# A nanobody against a hemerythrin-like protein, mutant by mutant

The starting design is a nanobody that lies across the helices of a hemerythrin-like domain-containing protein from unclassified Chloroflexota. All structures and binding outcomes here are computed, and none comes from an experiment.

Target: MDGLSLLKEDHDKAKEADDLTVHERIEEEIFYPALEEQPKTKDLILESYVEHDVVDTLTDEISTIEAGDEKWLPTFKVFKENLEHHIKEEEEELFPKVKDIFSREQLEDLGNKMAALKEVAQQELMEEAR

Starting nanobody: EVQLVESGGGLVQPGGSLRLSCAASGFTSNLLYDGWFRQAPGQEREFVALIFLGGGSTDYEDSAKGRFTISRDNAKNTVYLQMNSLKPEDTGVYFCAASFYDLETRRIDTYWGQGTQVTVSS

Here is the predicted structure of the unmutated complex.
Amino acid sequence: MDGLSLLKEDHDKAKEADDLTVHERIEEEIFYPALEEQPKTKDLILESYVEHDVVDTLTDEISTIEAGDEKWLPTFKVFKENLEHHIKEEEEELFPKVKDIFSREQLEDLGNKMAALKEVAQQELMEEAR
Amino acid sequence: EVQLVESGGGLVQPGGSLRLSCAASGFTSNLLYDGWFRQAPGQEREFVALIFLGGGSTDYEDSAKGRFTISRDNAKNTVYLQMNSLKPEDTGVYFCAASFYDLETRRIDTYWGQGTQVTVSS
């Protein structure tokens, strides 16, 4: 499976905090470093790192705000908006540019590396939960 | 430091209209949402309308849907609430709020205006 197809499947399934953490890790350790020095994608990758930081901060904030607090509902809504915006930007703007930069074989190599890291990262999260 | 200044409140008859404005100064680059909350006497402050990411999507609490419209002028850093078909139940202090992601502290900071009174007299 090529790396873009793997990431798109993760986007369709990224509803849980643990799944989001693993998804962000494979992007930040494998996918983004491959693209961050490319002129066509550099600015989008820098923006994507910031968007990951924002989403992570919102997740932490939601977990600490009491459910009756007036800010809980707006904070949850903005988390959903930021996550959906980030996914849309990747699939509609970043991925087409990546297809122009990398060959089919290079995309399959990225996919293999990301799949391997994903398996390790999921194992590590399960062990920490113990 | 972000400061929010509301205006446009006042006394209006049922069925009337008001337009609230909230001008922001000291703006940071990573606006997450801004919008309006209201507080009636003896009640908790409640969400009324939000606009996300500086003009992306909007959301409204149920009683405001179809009557209120939130909009934003990004050049002026001003958010507006057009309130139509006003009811006595809309009476309260309306607060502007804006929430930002601070890149330096990596925290979410929320700022509030002083509030503007809206009175719908029946």
């Amino acid at each position: 499976m090529d790396g873009l197809s793997l990431l798109k499947e993760d986007h369709d399934k990224a509803k849980e905090a643990d799944d989001l953490t693993v998804h962000e890790r494979i992007e930040e350790e494998i996918f983004y470093p491959a693209l961050e020095e490319q002129p066509k994608t550099k600015d989008l990758i820098l923006e994507s790192y910031v968007e990951h930081d924002v989403v992570d901060t919102l997740t932490d904030e939601i977990s600490t705000i009491e459910a009756g607090d007036e800010k809980w509902l707006p904070t949850f809504k903005v988390f959903k908006e930021n996550l959906e915006h980030h996914i849309k930007e990747e699939e509609e703007e970043l991925f087409p540019k990546v297809k122009d930069i990398f060959s089919r074989e290079q995309l399959e190599d990225l996919g293999n590396k990301m799949a391997a890291l994903k398996e390790v990262a999921q194992q590590e999260l399960m062990e920490e939960a113990r | 430091e972000v400061q929010l200044v509301e205006s446009g409140g006042g006394l209006v008859q049922p069925g009337g209209s008001l337009r609230l404005s909230c001008a922001a100064s000291g703006f940071t680059s990573n606006l997450l949402y801004d919008g309006w909350f209201r507080q009636a006497p003896g009640q908790e402050r409640e969400f009324v309308a939000l606009i996300f990411l500086g003009g992306g999507s909007t959301d409204y609490e149920d009683s405001a849907k179809g009557r209120f419209t939130i909009s934003r002028d990004n050049a002026k850093n001003t958010v507006y609430l057009q309130m139509n078909s006003l009811k006595p139940e809309d009476t309260g202090v309306y607060f502007c709020a804006a929430s930002f992601y601070d890149l330096e502290t990596r925290r979410i900071d929320t700022y509030w205006g002083q509030g503007t009174q809206v009175t719908v007299s029946s």

Numbering is sequential along each chain, with no antibody scheme. The binder's CDR1 and CDR2 cover the target's Pro74, Lys77 and Val78, while CDR3 reaches its Asp53, Val54 and Thr57. The framework's Arg45 forms a salt bridge with Glu70 in a target loop. This design is our first running best.

## Tyr33Asn, Tyr101Arg and Leu103Phe

Tyr33 in CDR1 rests on the target's Pro74 and Val78. In CDR3, Tyr101 covers the target's Asp53, Val54 and Thr57, and Leu103 meets its Val50. What happens with asparagine, arginine and phenylalanine in their places?

Computed binding goes down sharply, and no reliable pose emerges. Losing two aromatic rings may be the cause, though their effects cannot be separated.

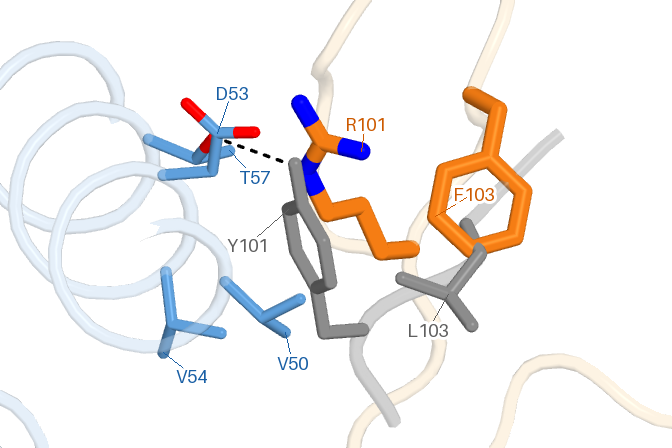
Tyr101Arg and Leu103Phe, with old side chains gray and new ones orange, beside the target's Val50, Asp53, Val54 and Thr57 in blue. Throughout, dashed lines are the polar contacts of just the one model drawn; the text follows the consensus of the predictions, so the two can differ.

## Leu32Lys, Ser57Arg and Tyr101Gly

Leu32 in CDR1 grazes the target's Val54, Leu58, Val78 and Asn82, and Ser57 in CDR2 hydrogen-bonds to its Glu81. What if both turn positive while the binder's Tyr101 loses its side chain?

This is a far poorer predicted binder, with no dependable placement. Any attraction to the glutamate is probably outweighed by the missing ring or by lysine near nonpolar residues.

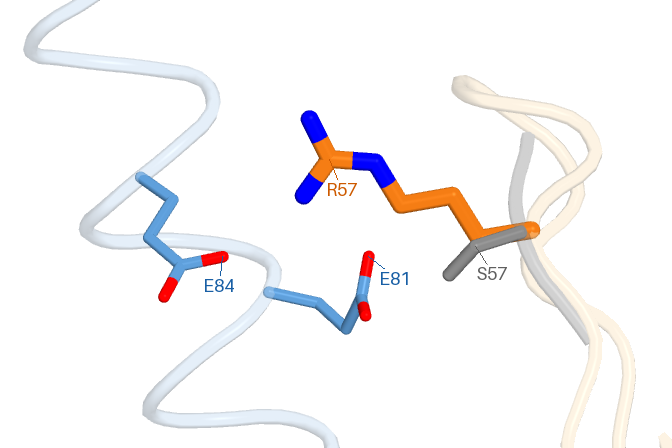
Ser57Arg, laid onto the earlier pose, near the target's Glu81 and Glu84.

## Tyr33Val, Tyr101Arg and Thr110Trp

Thr110 in CDR3 touches the target's Lys71. How does tryptophan there fare, with valine and arginine replacing the binder's Tyr33 and Tyr101 against the helices?

Predicted affinity falls, and the pose is uncertain. Valine keeps position 33 nonpolar, but neither it nor tryptophan seems to make up for the tyrosines.

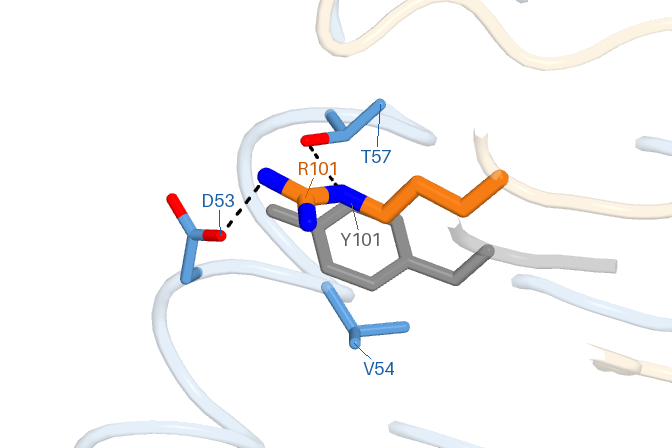
Tyr101Arg beside the target's Asp53, Val54 and Thr57.

## Phe52Lys and Tyr101Gln

Phe52 in CDR2 lies against the target's Lys77, Val78 and Glu81. What comes of lysine here, with glutamine for the binder's Tyr101?

The modelled interface deteriorates badly, leaving no clear contacts. Lysine could pair with the target's Glu81, but it may repel Lys77 and cover Val78 poorly.

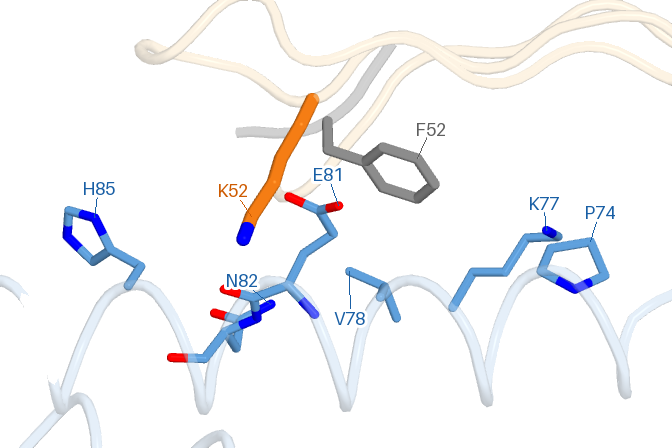
Phe52Lys, laid onto the earlier pose, near the target's Lys77, Val78 and Glu81.

## Leu50Phe and Tyr101Leu

Leu50 in CDR2 sits on the target's Pro74. What if it gains a ring while the binder's Tyr101 trades its own for leucine?

The predicted loss is large, and the nanobody finds no settled position. Nonpolar character alone may be insufficient at 101, or phenylalanine may crowd the proline.

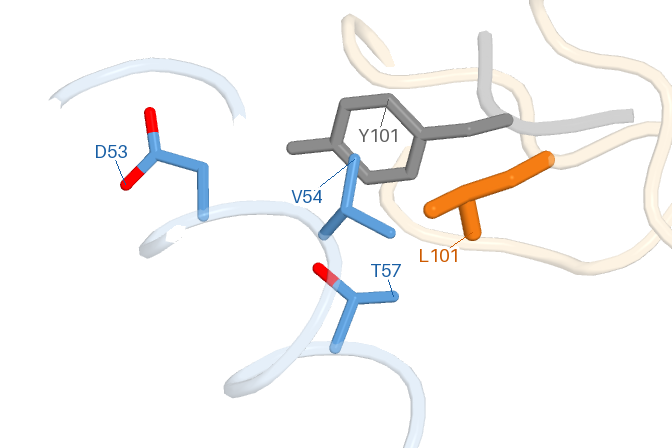
Tyr101Leu beside the target's Asp53, Val54 and Thr57.

## Asn30Leu, Leu53Gly and Gly54Asn

Asn30 in CDR1 and Gly54 in CDR2 make no consistent contact, while neighbouring Leu53 leans on the target's His85. What do leucine at 30, glycine at 53 and asparagine at 54 do?

Computed binding goes up, and all three substitutions enter the running best. Gly53 gives up the histidine, but Asn54 hydrogen-bonds to the target's Asn82 and Leu30 brushes its Val54. The binder's Leu32, Leu50 and Ile108 also settle against the target's Val78, Lys77 and Glu61, respectively. Perhaps a rearranged CDR2 lets the whole face sit closer.

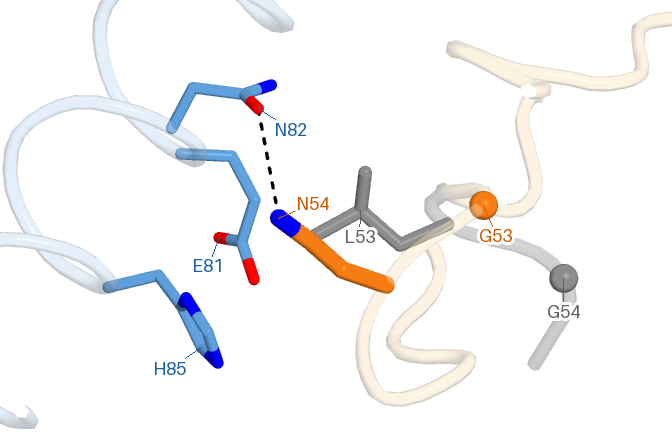
Gly54Asn and Leu53Gly, with the old binder laid onto the new pose, near the target's Glu81, Asn82 and His85.

## Phe52Asn, Tyr101Leu and Ile108His

Ile108 in CDR3 now spans the target's Thr57, Leu58 and Glu61. How does histidine serve there, with asparagine and leucine replacing the binder's helix-facing Phe52 and Tyr101?

Predicted affinity falls steeply, with no trustworthy pose. Disturbing three packing residues probably loosens both loops' hold.

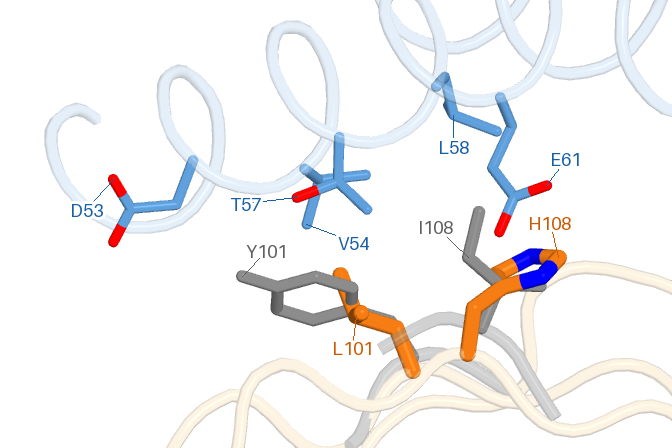
Ile108His and Tyr101Leu, laid onto the earlier pose, near the target's Asp53, Val54, Thr57, Leu58 and Glu61.

## Leu32Pro, Tyr33Ile and Tyr101Asp

The binder's Leu32 and Tyr33 share the target's Val78. What if they become proline and isoleucine, while Tyr101, over the target's Asp53, becomes aspartate?

The mutant is a much poorer predicted binder, and its placement is unresolved. Proline may distort CDR1, and the two aspartates may repel.

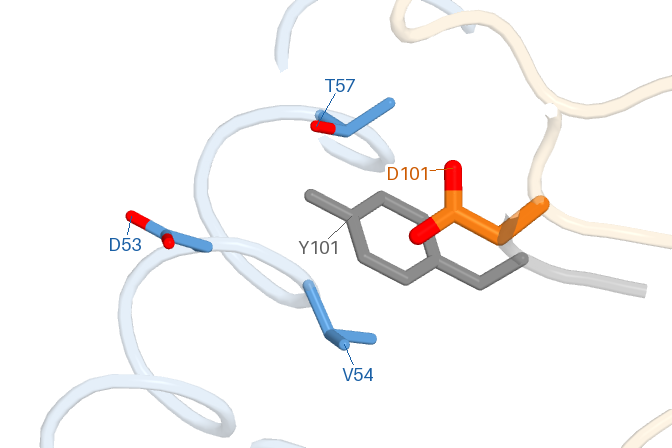
Tyr101Asp, laid onto the earlier pose, beside the target's Asp53, Val54 and Thr57.

## Leu32Ala and Asn54Gly

What follows from shortening the binder's Leu32, on the target's Val78, and returning Asn54, bonded to the target's Asn82, to glycine?

Computed binding goes far down. No convincing pose remains even with every aromatic intact, suggesting that the leucine, a side chain at 54, or both matter too.

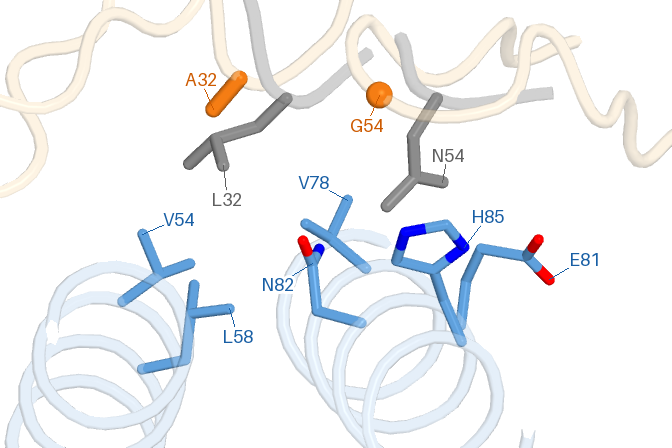
Leu32Ala and Asn54Gly near target residues including Val78 and Asn82.

## Leu30Trp, Phe52Arg and Ser57Val

The binder's Leu30 skims the target's Val54, while its Phe52 and Ser57 both meet the target's Glu81. How do tryptophan, arginine and valine compare?

They bring a large predicted loss and an indefinite pose. As with lysine, a positive charge may be a poor exchange for the ring at 52, though neither mutant isolates it.

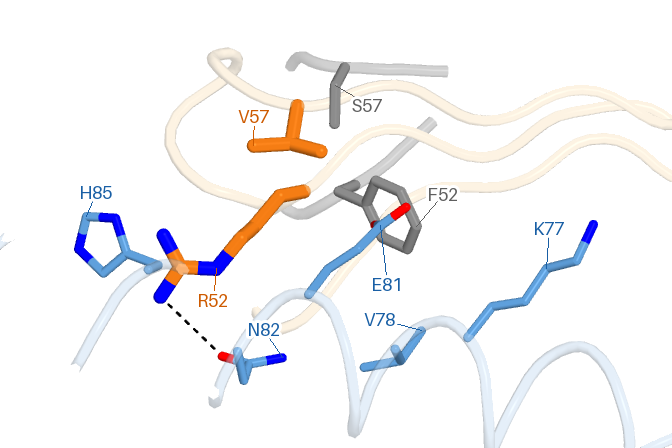
Phe52Arg and Ser57Val near target residues including Lys77, Val78 and Glu81.

## Leu30Val, Asp59Ile and Leu103Ala

Asp59 in CDR2 forms a salt bridge with the target's Lys77. The binder's Leu30 and Leu103 only graze the target's Val54 and Val50. What if the aspartate turns nonpolar and both leucines shrink?

The modelled interface deteriorates greatly, and no contacts can be trusted. With the leucines so lightly engaged, the missing salt bridge is the likeliest cause.

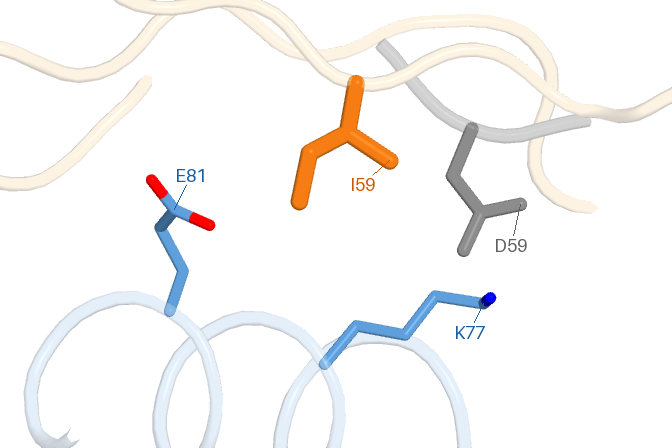
Asp59Ile beside the target's Lys77 and Glu81.

## Asn54Ile and Ile108Val

The binder's Asn54 bonds to the target's Asn82, and its Ile108 covers the target's Thr57, Leu58 and Glu61. What happens when the first turns nonpolar and the second gets shorter?

Predicted affinity rises, making this mutant the running best. Ile54 lies against the target's His85, while Val108 retains only the Glu61 contact. Packing against the histidine ring plausibly outweighs the contacts given up.

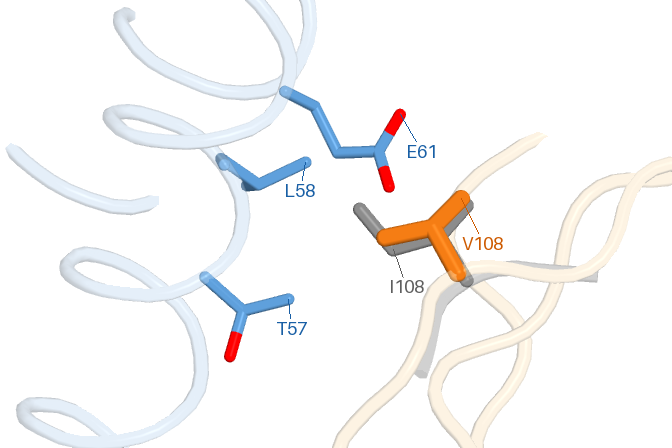
Ile108Val beside the target's Thr57, Leu58 and Glu61.

## Tyr33Gly and Thr110Glu

The binder's Tyr33 still covers the target's Pro74 and Val78, and its Thr110 meets the target's Lys71. What do glycine at 33 and a negative charge at 110 bring?

Computed binding goes down heavily, with no firm placement. A possible salt bridge apparently cannot repay the loss of the ring.

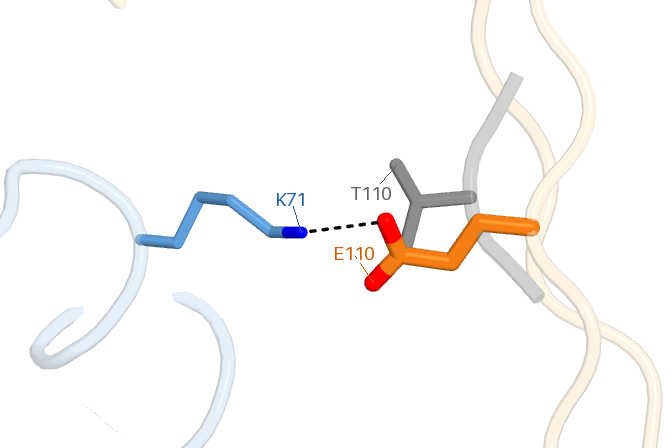
Thr110Glu beside the target's Lys71.

## Leu50Glu and Asp59Ser

The binder's Leu50 touches the target's Pro74 and Lys77, and its Asp59 pairs with that lysine. Can the negative charge move from 59 to 50?

The result is a far poorer predicted binder without a reliable pose. Glutamate may be costly to bury against proline, and serine cannot keep the original salt bridge.

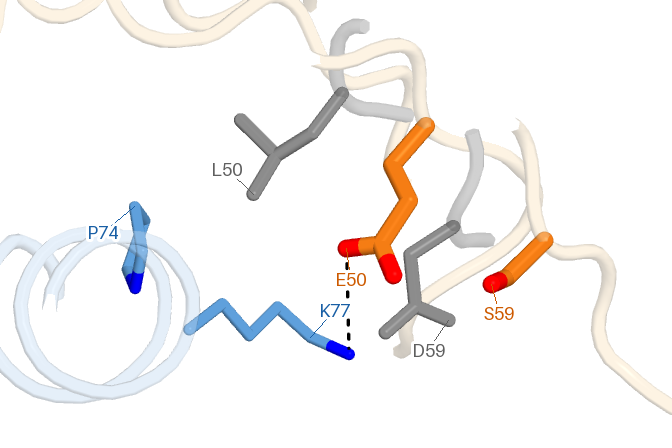
Leu50Glu and Asp59Ser beside the target's Pro74 and Lys77.

## Leu50Met, Ser57Gly and Val108Ile

The binder's Leu50 meets the target's Pro74 and Lys77, Ser57 bonds to the target's Glu81, and Val108 touches the target's Glu61. How do methionine, glycine and isoleucine fare?

The modelled interface improves, and the running best takes all three. Met50 keeps leucine's partners, Gly57 drops the hydrogen bond, and Ile108 regains the target's Thr57 and Leu58. In the framework, Phe37 and Trp112 gain the target's Glu70 and Lys71, respectively, while Phe47 leaves its Lys77. Fuller packing may explain the predicted gain.

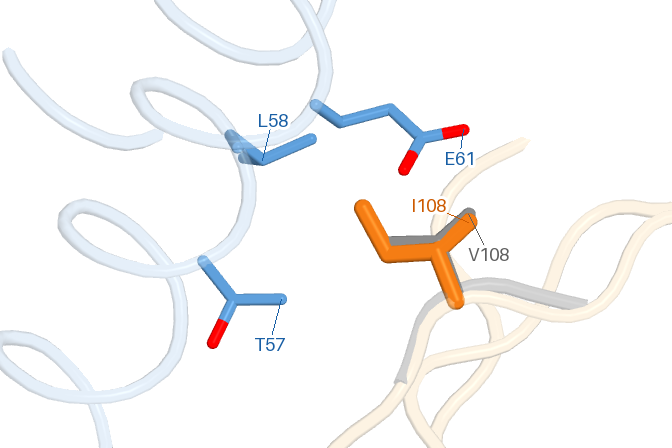
Val108Ile beside the target's Thr57, Leu58 and Glu61.

## What this target wants

The best design overall carries Asn30Leu, Leu50Met, Leu53Gly, Gly54Ile and Ser57Gly. It is a far better predicted binder than the start, although its interface is modelled with only moderate confidence.

Final nanobody: EVQLVESGGGLVQPGGSLRLSCAASGFTSLLLYDGWFRQAPGQEREFVAMIFGIGGGTDYEDSAKGRFTISRDNAKNTVYLQMNSLKPEDTGVYFCAASFYDLETRRIDTYWGQGTQVTVSS

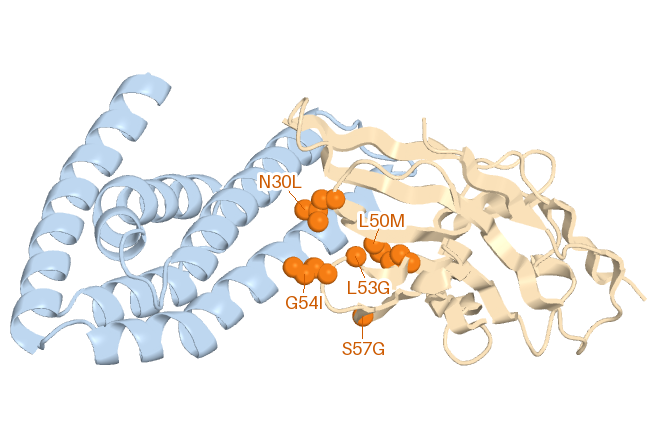
The final complex, with the target pale blue, the binder pale orange and side chains that differ from the start as orange spheres.

The predictions favor aromatic rings on the helices: the binder's Tyr33 and Phe52 around the target's Val78, and its Tyr101 over the target's Val54. They favor nonpolar support from the binder's Leu32, Met50, Ile54 and Ile108, and an acid at 59 facing the target's Lys77. The binder's Arg45 and Arg106 pair with the target's Glu70 and Asp53, but are never varied.

Because substitutions always come in groups, each preference is an inference. The hydrogen bonds from binder positions 54 and 57 appear dispensable when packing improves. The predictions argue against removing the three rings, putting charge at 32 or 50, and giving up the salt bridge at 59.